Reshaping a minibinder for a Bacillales nucleoside triphosphatase

The starting design is a 66-residue minibinder that rests a helix and the edge of a small sheet against its target, a nucleoside triphosphatase from Bacillales. Every structure and outcome here is computed, and none has been measured.

Target sequence: MYAFNDDFGLPVKLTFSPEEYRNHQAGHVLIFAFYQGKLLFTRHRKRGVELPGGKVEPGESSLAAAVREVYEETGAILEGIERIGQYTIDDSMRKDIYIAKVAHYTNQPSGSDVLATIVFPDIPRDVKGNQEFSRILQDDVYPLALERALRHPFAES

Starting binder: MEDIKNMTDAEKLQAVLKKFLQSIDSDTGEISEEGKKEVRELAKELGFSVEIIDDNGLVITPPDDR

In silico complex, binder last:
């Protein structure tokens, strides 16, 4: 269990233990999607560079939401997906963290607020202080979850 | 899946993933042994094997794709 504040000063609690996250339904998802070892980012019109994610819809599991959000934002077709963690913000918003293995993607986002899919030759390990990246990546969730995701078989090229 | 020979690899992957997601209870995240069997059978018909990671995920692998 990790505890820290987000970029807005709100308390975050993060776990990678299945015993902790299996018993709590998340209303949002965040996805580390890998294509041939490269992490897919999205360029959000208002928030900047971030990872695929969004709200779980009524009647939808968080796993289904993760698949839907990645497809909607990047056009990615998955050959693997797995929940690896979960975090809360201000003890109210709860987000599941997924890793996905991408078979191929089209770089054709369907939403008006997602402008592009971006890959970096070297995956940024920590983006705190880099204003091109969304504020939602400006805390320790991203570097901590990335370290775990990079050890997962889906991150292999 | 009446017309498997006309499906692209992308369409086949989406069909397996869709079947898996439809087999999960959206409230508990659980999938029954019967549901797992149905997912495996569909995958096999489409030329894939699957690893079901209980209530957390799925891996879809083509059989000997080299």
């Amino acid at each position: 269990m990790y505890a820290f504040n987000d970029d807005f000063g709100l308390p975050v609690k993060l776990t990678f233990s299945p015993e902790e996250y299996r018993n709590h339904q998340a209303g949002h998802v965040l996805i580390f999607a890998f294509y041939q070892g490269k992490l897919l980012f999205t360029r959000h019109r208002k928030r900047g560079v971030e990872l695929p994610g969004g709200k779980v819809e009524p009647g939808e599991s968080s796993l289904a939401a993760a698949v839907r959000e990645v497809y909607e934002e990047t056009g990615a077709i998955l050959e693997g997906i797995e929940r690896i963690g979960q975090y809360t913000i201000d003890d109210s918003m709860r987000k599941d963290i997924y890793i996905a293995k991408v078979a191929h993607y089209t770089n054709q986002p369907s939403g008006s607020d997602v402008l592009a899919t971006i890959v970096f030759p070297d995956i940024p390990r920590d983006v705190k202080g880099n204003q091109e990246f969304s504020r939602i990546l400006q805390d320790d969730v991203y570097p901590l979850a990335l370290e775990r995701a990079l050890r997962h078989p889906f991150a292999e090229s | 899946m009446e017309d498997i020979k006309n499906m692209t690899d992308a369409e086949k992957l989406q069909a397996v993933l869709k079947k898996f997601l439809q087999s999960i209870d959206s409230d508990t995240g659980e999938i029954s042994e019967e549901g797992k069997k149905e997912v495996r059978e569909l995958a096999k018909e489409l030329g894939f094997s699957v690893e079901i990671i209980d209530d957390n995920g799925l891996v879809i692998t083509p059989p000997d794709d080299r």

On the binder's first helix, A10, L13 and Q14 gather around target I77, while L17, F20 and L21, with I24 just beyond, cover a hydrophobic patch formed by target L63, A64 and V67. The binder's second strand pairs with a target strand, L58 and I60 making backbone hydrogen bonds to target I81 and E79. Nearby, binder I53 lies against target E82, binder D55 forms a salt bridge with target R22, and binder N56 hydrogen-bonds to target R83.

Each variant adds substitutions to the incumbent, the best binder so far, and is compared with it.

1. If we introduce Q14H+L17F+F20W+L21K, what we see is much looser predicted binding. The original residues meet target I77, V67, L63 and A64, but the variant cannot be placed reliably. Larger rings and a charged lysine may be too much for this hydrophobic face, though their effects cannot be separated.

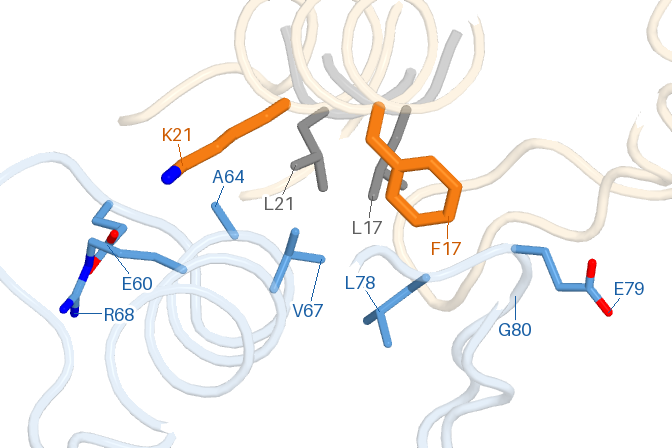
L21K and L17F near target A64, V67 and L78, with old side chains in gray, new ones in orange and target residues in blue. Here and below, any dashes link polar atoms that lie close in one sampled model; the text follows the consensus of the predictions, so the two can differ.

2. Variant L17I+I53N+D55S+I60N has sharply decreased predicted affinity, and its position on the target is uncertain. L17I keeps a hydrophobic residue where the helix met target V67. The others remove the charge that paired with target R22 and make polar the isoleucines beside target E82 and E79, plausibly a greater disruption.

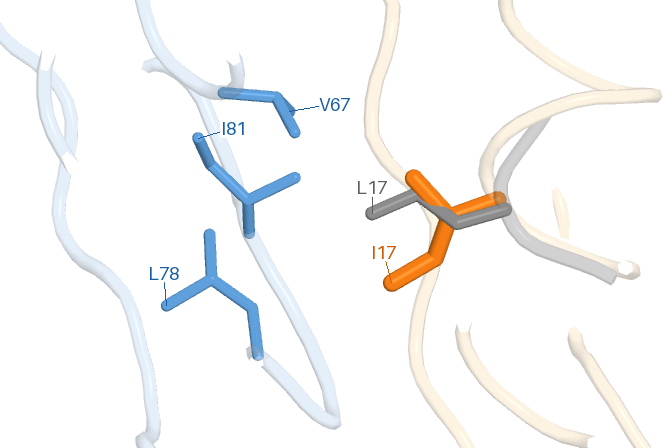
L17I beside target V67, L78 and I81.

3. Under A10R+L17V+L58V+I60D, predicted affinity goes far down, with no dependable binding mode. Arginine is bulky for the spot beside target I77, the valines shorten side chains near target V67 and I81, and aspartate could repel target E79. Any of these might contribute.

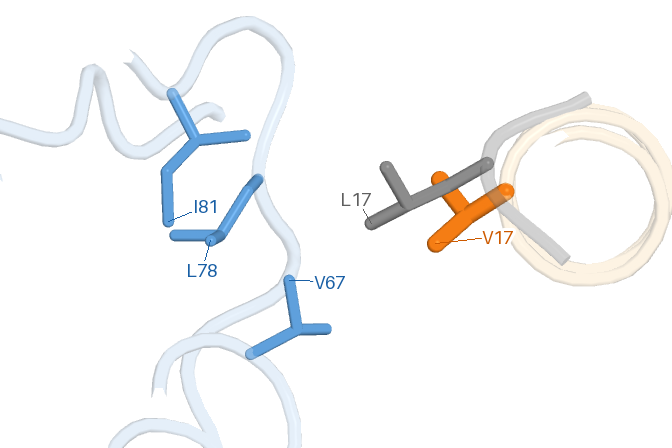
L17V near target V67, L78 and I81, with the variant overlaid on the earlier design's pose.

4. With F20L+L21M+I60L, modelled binding becomes much looser. The residues that met target L63, A64, V67 and E79 all stay hydrophobic, yet no clear placement emerges. This suggests that shape matters too, perhaps the ring at binder position 20 or the branching at 60.

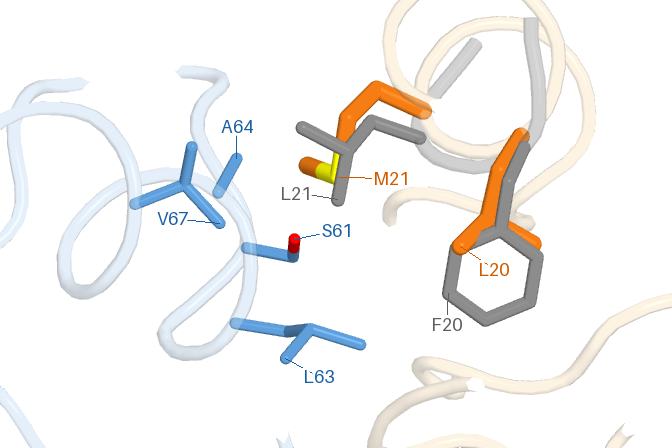
L21M and F20L near target L63, A64 and V67, superimposed on the earlier design's pose.

5. Variant N56H+G57N shows greatly decreased predicted affinity and no trustworthy pose. Binder N56 had hydrogen-bonded to target R83, while G57 only grazed target L63, I81 and E82. Glycine permits backbone angles that most residues resist, so the pair may distort the entry into the pairing strand.

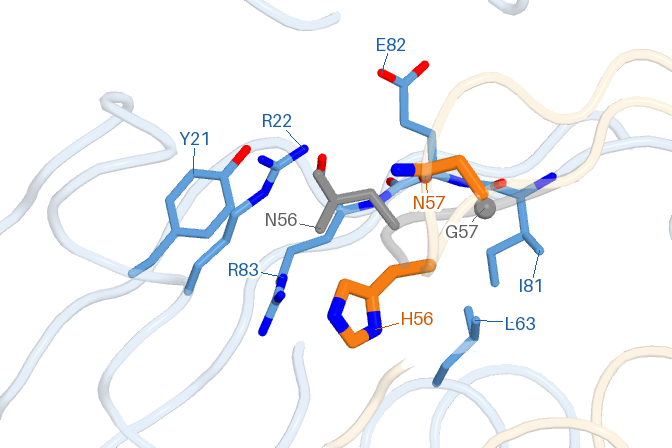
N56H and G57N near target L63, I81, E82 and R83, laid over the earlier design's pose.

6. Under S26A+I53K, predicted affinity goes up by a large margin, and this variant becomes the incumbent. Binder A26 touches target G59 and E60 just as serine did, while K53 turns a simple contact with target E82 into a salt bridge. The charge pair is an appealing explanation, but it is not tested alone. The gain comes even though binder D55 loses its bridge to target R22 and binder N56 its hydrogen bonds to target R83.

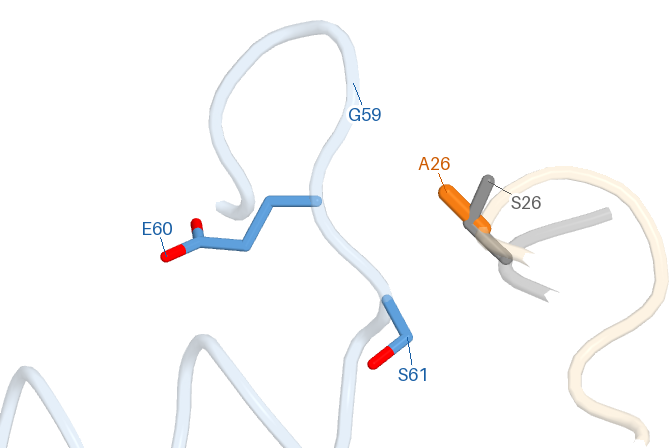
S26A beside target G59, E60 and S61.

7. If we introduce F20L+D27N+K53Y+G57L, we see far looser predicted binding, and the placement becomes unreliable. The variant gives up the ring against target L63, the lysine paired with target E82 and the flexible glycine. D27N, at a backbone hydrogen bond to target Q25, looks milder, but no single cause can be assigned.

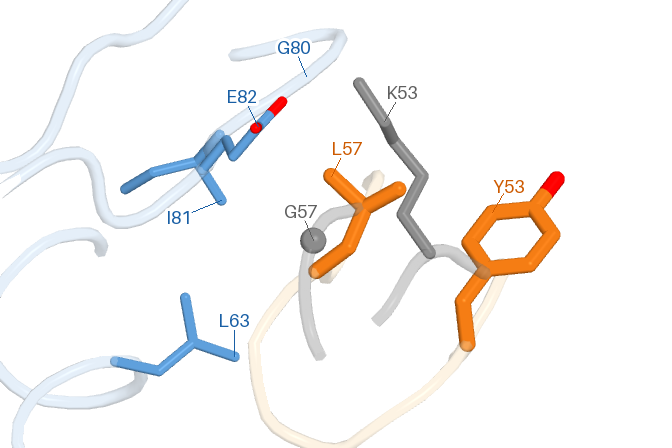
G57L and K53Y near target L63, I81 and E82.

8. Variant L13E+F20L+V59I has much lower computed affinity, again without a credible pose. Binder L13 had lain across target I77, L78 and E79, where glutamate brings a like charge to a partly hydrophobic site. V59I adds a little bulk where valine met target F154. F20L recurs here, making it a suspect, though never an isolated one.

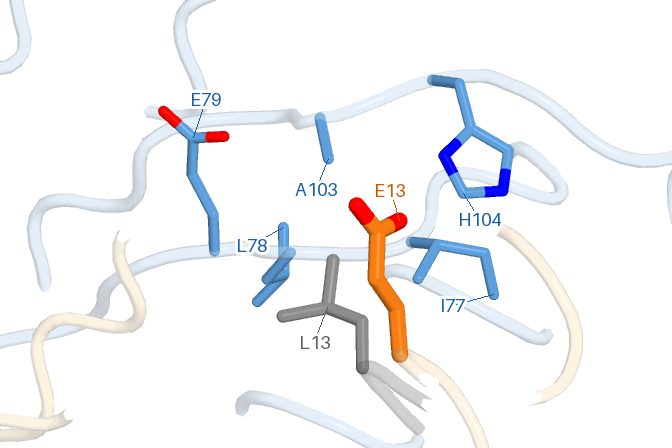
L13E near target I77, L78 and E79.

9. Under L17M+G29L+L58I+V59R, predicted affinity goes up, giving a new incumbent. Binder M17 keeps target V67 and also reaches I81, while L29 brushes target S61, S62, R83 and Y98, where glycine had no stable contact. Binder I58 retains the backbone bond to target I81, and R59 still lies against target F154, despite sitting near the like charge of target K101. Elsewhere, binder N56 regains its backbone bond to target R83, D55 loses a salt bridge to that arginine, and A26 moves to target S61. Broader hydrophobic coverage may be what helps.

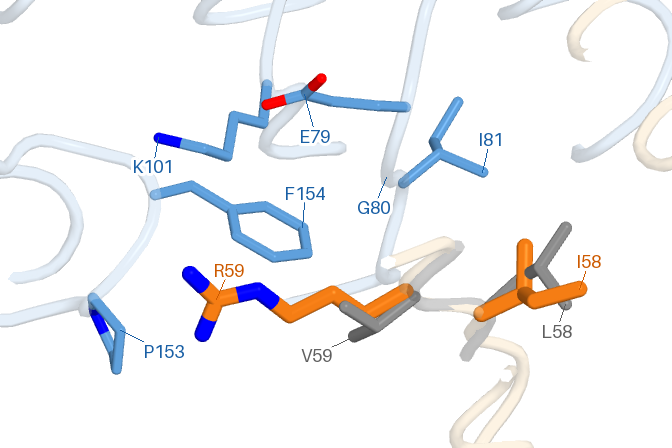
V59R and L58I among target I81, K101 and F154.

10. With L21A+L29Y+N56S, predicted binding stays about steady, so the incumbent remains. Binder A21 keeps target A64 but no longer reaches L63 or V67. Binder Y29 settles against target Q25, S61 and S62, hydrogen-bonding to the backbone of the target's A26 and S62, and binder S56 keeps the backbone bond to target R83. Gains and losses may cancel.

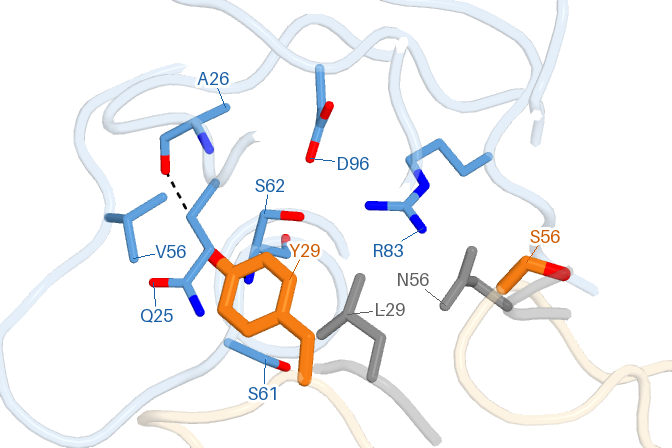
L29Y and N56S near target Q25, S61, S62 and R83.

11. Variant I58L+I60Y has strongly decreased predicted affinity. Both backbone bonds, to target I81 and E79, survive, and tyrosine lies against E79 as isoleucine did. Binder I24 loses touch with target L63, but the contacts hardly explain so large a drop. Since leucine at 58 served in earlier incumbents, the tyrosine is the likelier culprit.

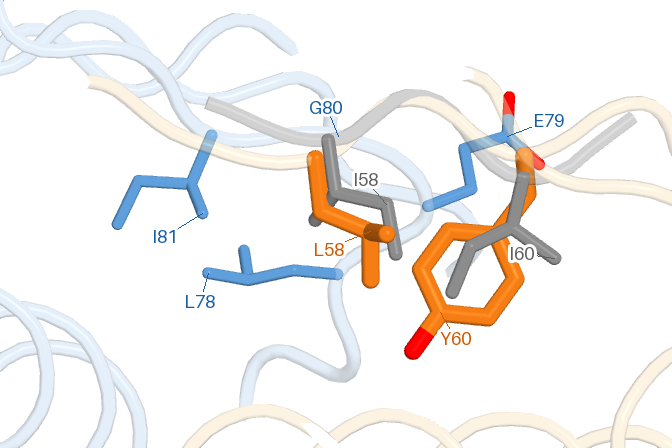
I58L and I60Y along target L78, E79, G80 and I81.

12. Under M17F+K53E+I58V, modelled affinity goes down steeply. Binder F17 adds target L78, E79 and G80 to the contacts methionine made, and V58 keeps its backbone bond, but E53 replaces the salt bridge to target E82 with a like-charge encounter. Binder I24 and A26 also come away from target L63 and S61. Repulsion could contribute, as could a ring that props the helix away from the surface.

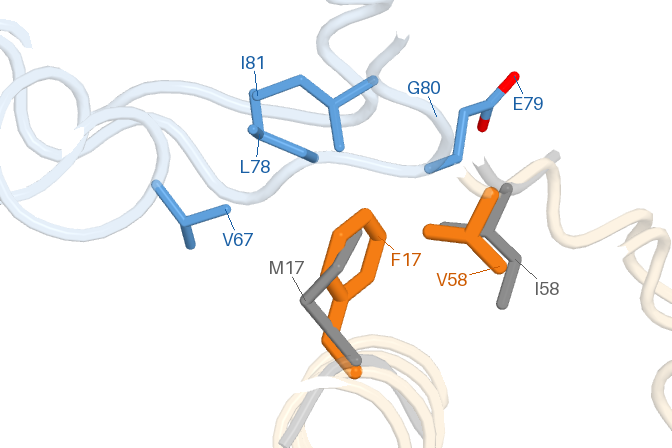
M17F and I58V near target V67, L78, G80 and I81.

13. If we introduce K53E+D55G+N56L, predicted binding is roughly unchanged, and the incumbent stays. This time binder E53 makes no lasting contact with the target. Binder G55 gains a backbone hydrogen bond to target R83, L56 keeps its own, and L29 picks up target L63. The bridge to target E82 is therefore dispensable in this setting, perhaps because a more flexible loop lets the glutamate stay clear.

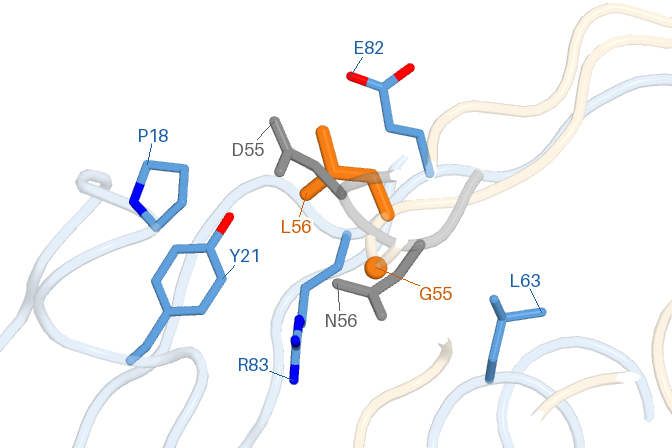
N56L and D55G near target L63, E82 and R83.

14. Variant D55E+N56E roughly matches the incumbent in predicted affinity and does not replace it. Binder E56 adds a salt bridge to the backbone bond with target R83, while position 55 trades a glancing contact with R83 for one with target L63. Binder I24 and A26 lose target L63 and S61, possibly offsetting the new charge pair.

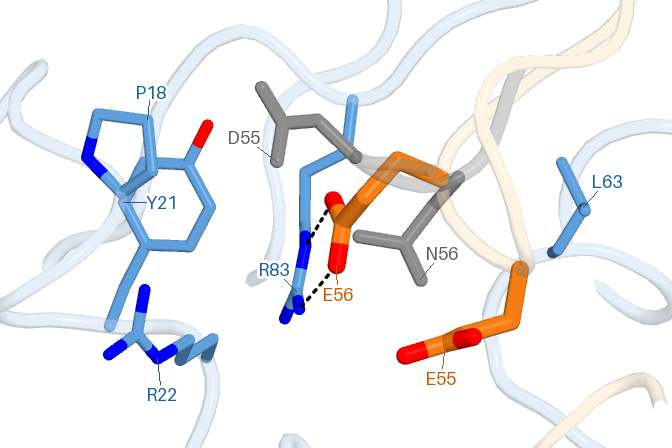
N56E and D55E near target R22, L63 and R83.

15. Under I24V+A26M+D27V, computed affinity holds about steady, leaving the incumbent in place. Binder V24 still touches target L63, M26 extends from target S61 to G59 and E60, and V27 rests against target Q25 as aspartate did. The wider contact brings no evident benefit, suggesting a tolerant loop.

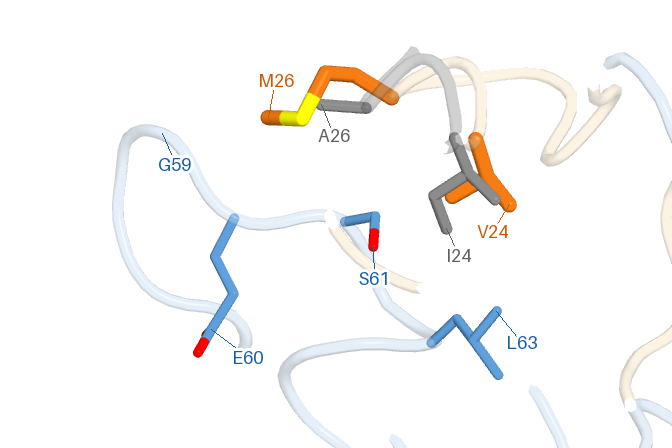
A26M and I24V beside target G59, E60, S61 and L63.

16. With M17I+F20Y+N56P, we see tighter predicted binding, and the variant takes over as incumbent. Binder I17 keeps target V67 but lets go of I81, and Y20 preserves an aromatic ring against target L63. Binder P56 adds a contact with L63 and retains the backbone bond to target R83, presumably through its carbonyl, since proline has no amide hydrogen. Its ring may stiffen the loop in a useful shape, though the credit belongs to the set, which even leaves binder D55 near the like charge of target E82. Isoleucine at 17, also present in variant 2, is evidently acceptable with these neighbors.

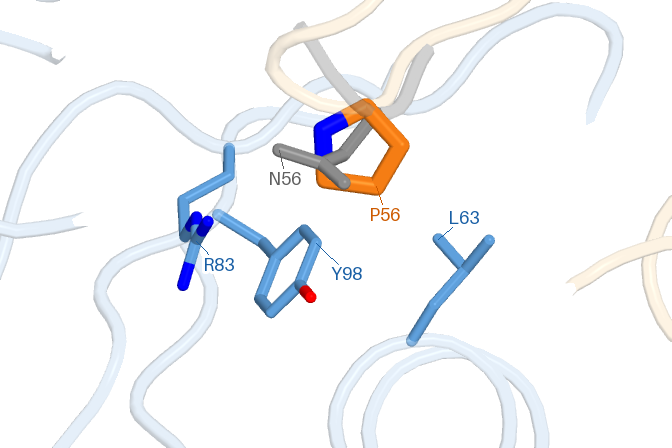
N56P near target L63, R83 and Y98.

17. Variant L21M+D55K+I58Y has greatly decreased predicted affinity. Binder M21 keeps leucine's contacts, K55 turns the like-charge pairing with target E82 into a salt bridge, and Y58 spreads over target E79, G80 and I81 while hydrogen-bonding to the backbone of target L78. However, the binder shifts, and its I60 side chain leaves target E79. The bulky tyrosine may gain its contacts at the expense of the overall fit.

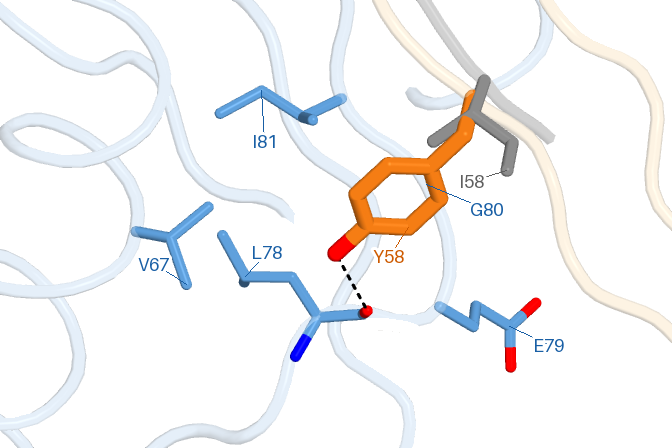
I58Y against target L78, E79, G80 and I81.

18. Under L21A+D27K+E41A, predicted affinity holds roughly steady, and the incumbent is kept. Binder A21 again retains only target A64, and K27 touches target Q25 in place of aspartate's backbone hydrogen bond. Position 41, on the binder's second helix, has no regular target contact before or after. As in variant 10, shrinking L21 appears tolerable.

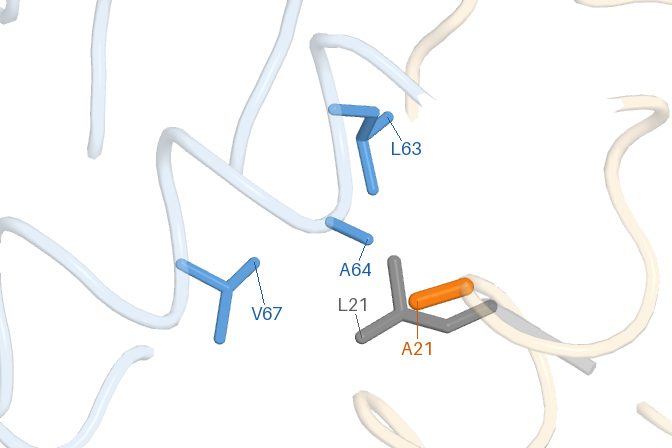
L21A facing target L63, A64 and V67.

The overall best is variant 16, which carries L17I+F20Y+S26A+G29L+I53K+N56P+L58I+V59R relative to the start. It is predicted to bind far more tightly than the starting design, with a confidently modelled interface.

Final binder: MEDIKNMTDAEKLQAVIKKYLQSIDADTLEISEEGKKEVRELAKELGFSVEIKDDPGIRITPPDDR

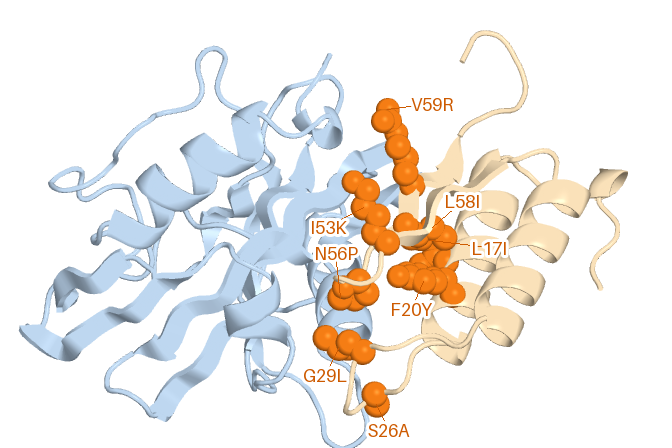
The final complex, with the target in pale blue, the binder in pale orange and side chains that differ from the start as orange spheres.

What does this target want? The predictions favor a hydrophobic helix face joined to a paired strand, although substitutions always came in groups, so each preference is an inference. On the helix, they favor keeping A10, L13 and Q14 around target I77, a medium aliphatic residue such as isoleucine or methionine at 17 against target V67, and an aromatic ring, phenylalanine or tyrosine, at 20 against target L63. Position 21 accepts leucine or alanine.

On the strand, the favored arrangement keeps G57, with isoleucines at 58 and 60 bonded through their backbones to target I81 and E79, and arginine or valine at 59 against target F154. Lysine at 53 complements target E82, though it is not indispensable. Position 56 holds its backbone bond to target R83 with many side chains, proline being the one in the best design, and the binder loop from 24 to 29 allows considerable variety.

The predictions argue against charges at binder positions 10, 13 and 21, phenylalanine at 17, leucine at 20, valine or tyrosine at 58, and replacing G57 or I60, all of which appear only in variants with large predicted losses. Extra contacts and salt bridges are no guarantee of a predicted gain, and seem worth pursuing only while the helix and strand stay seated.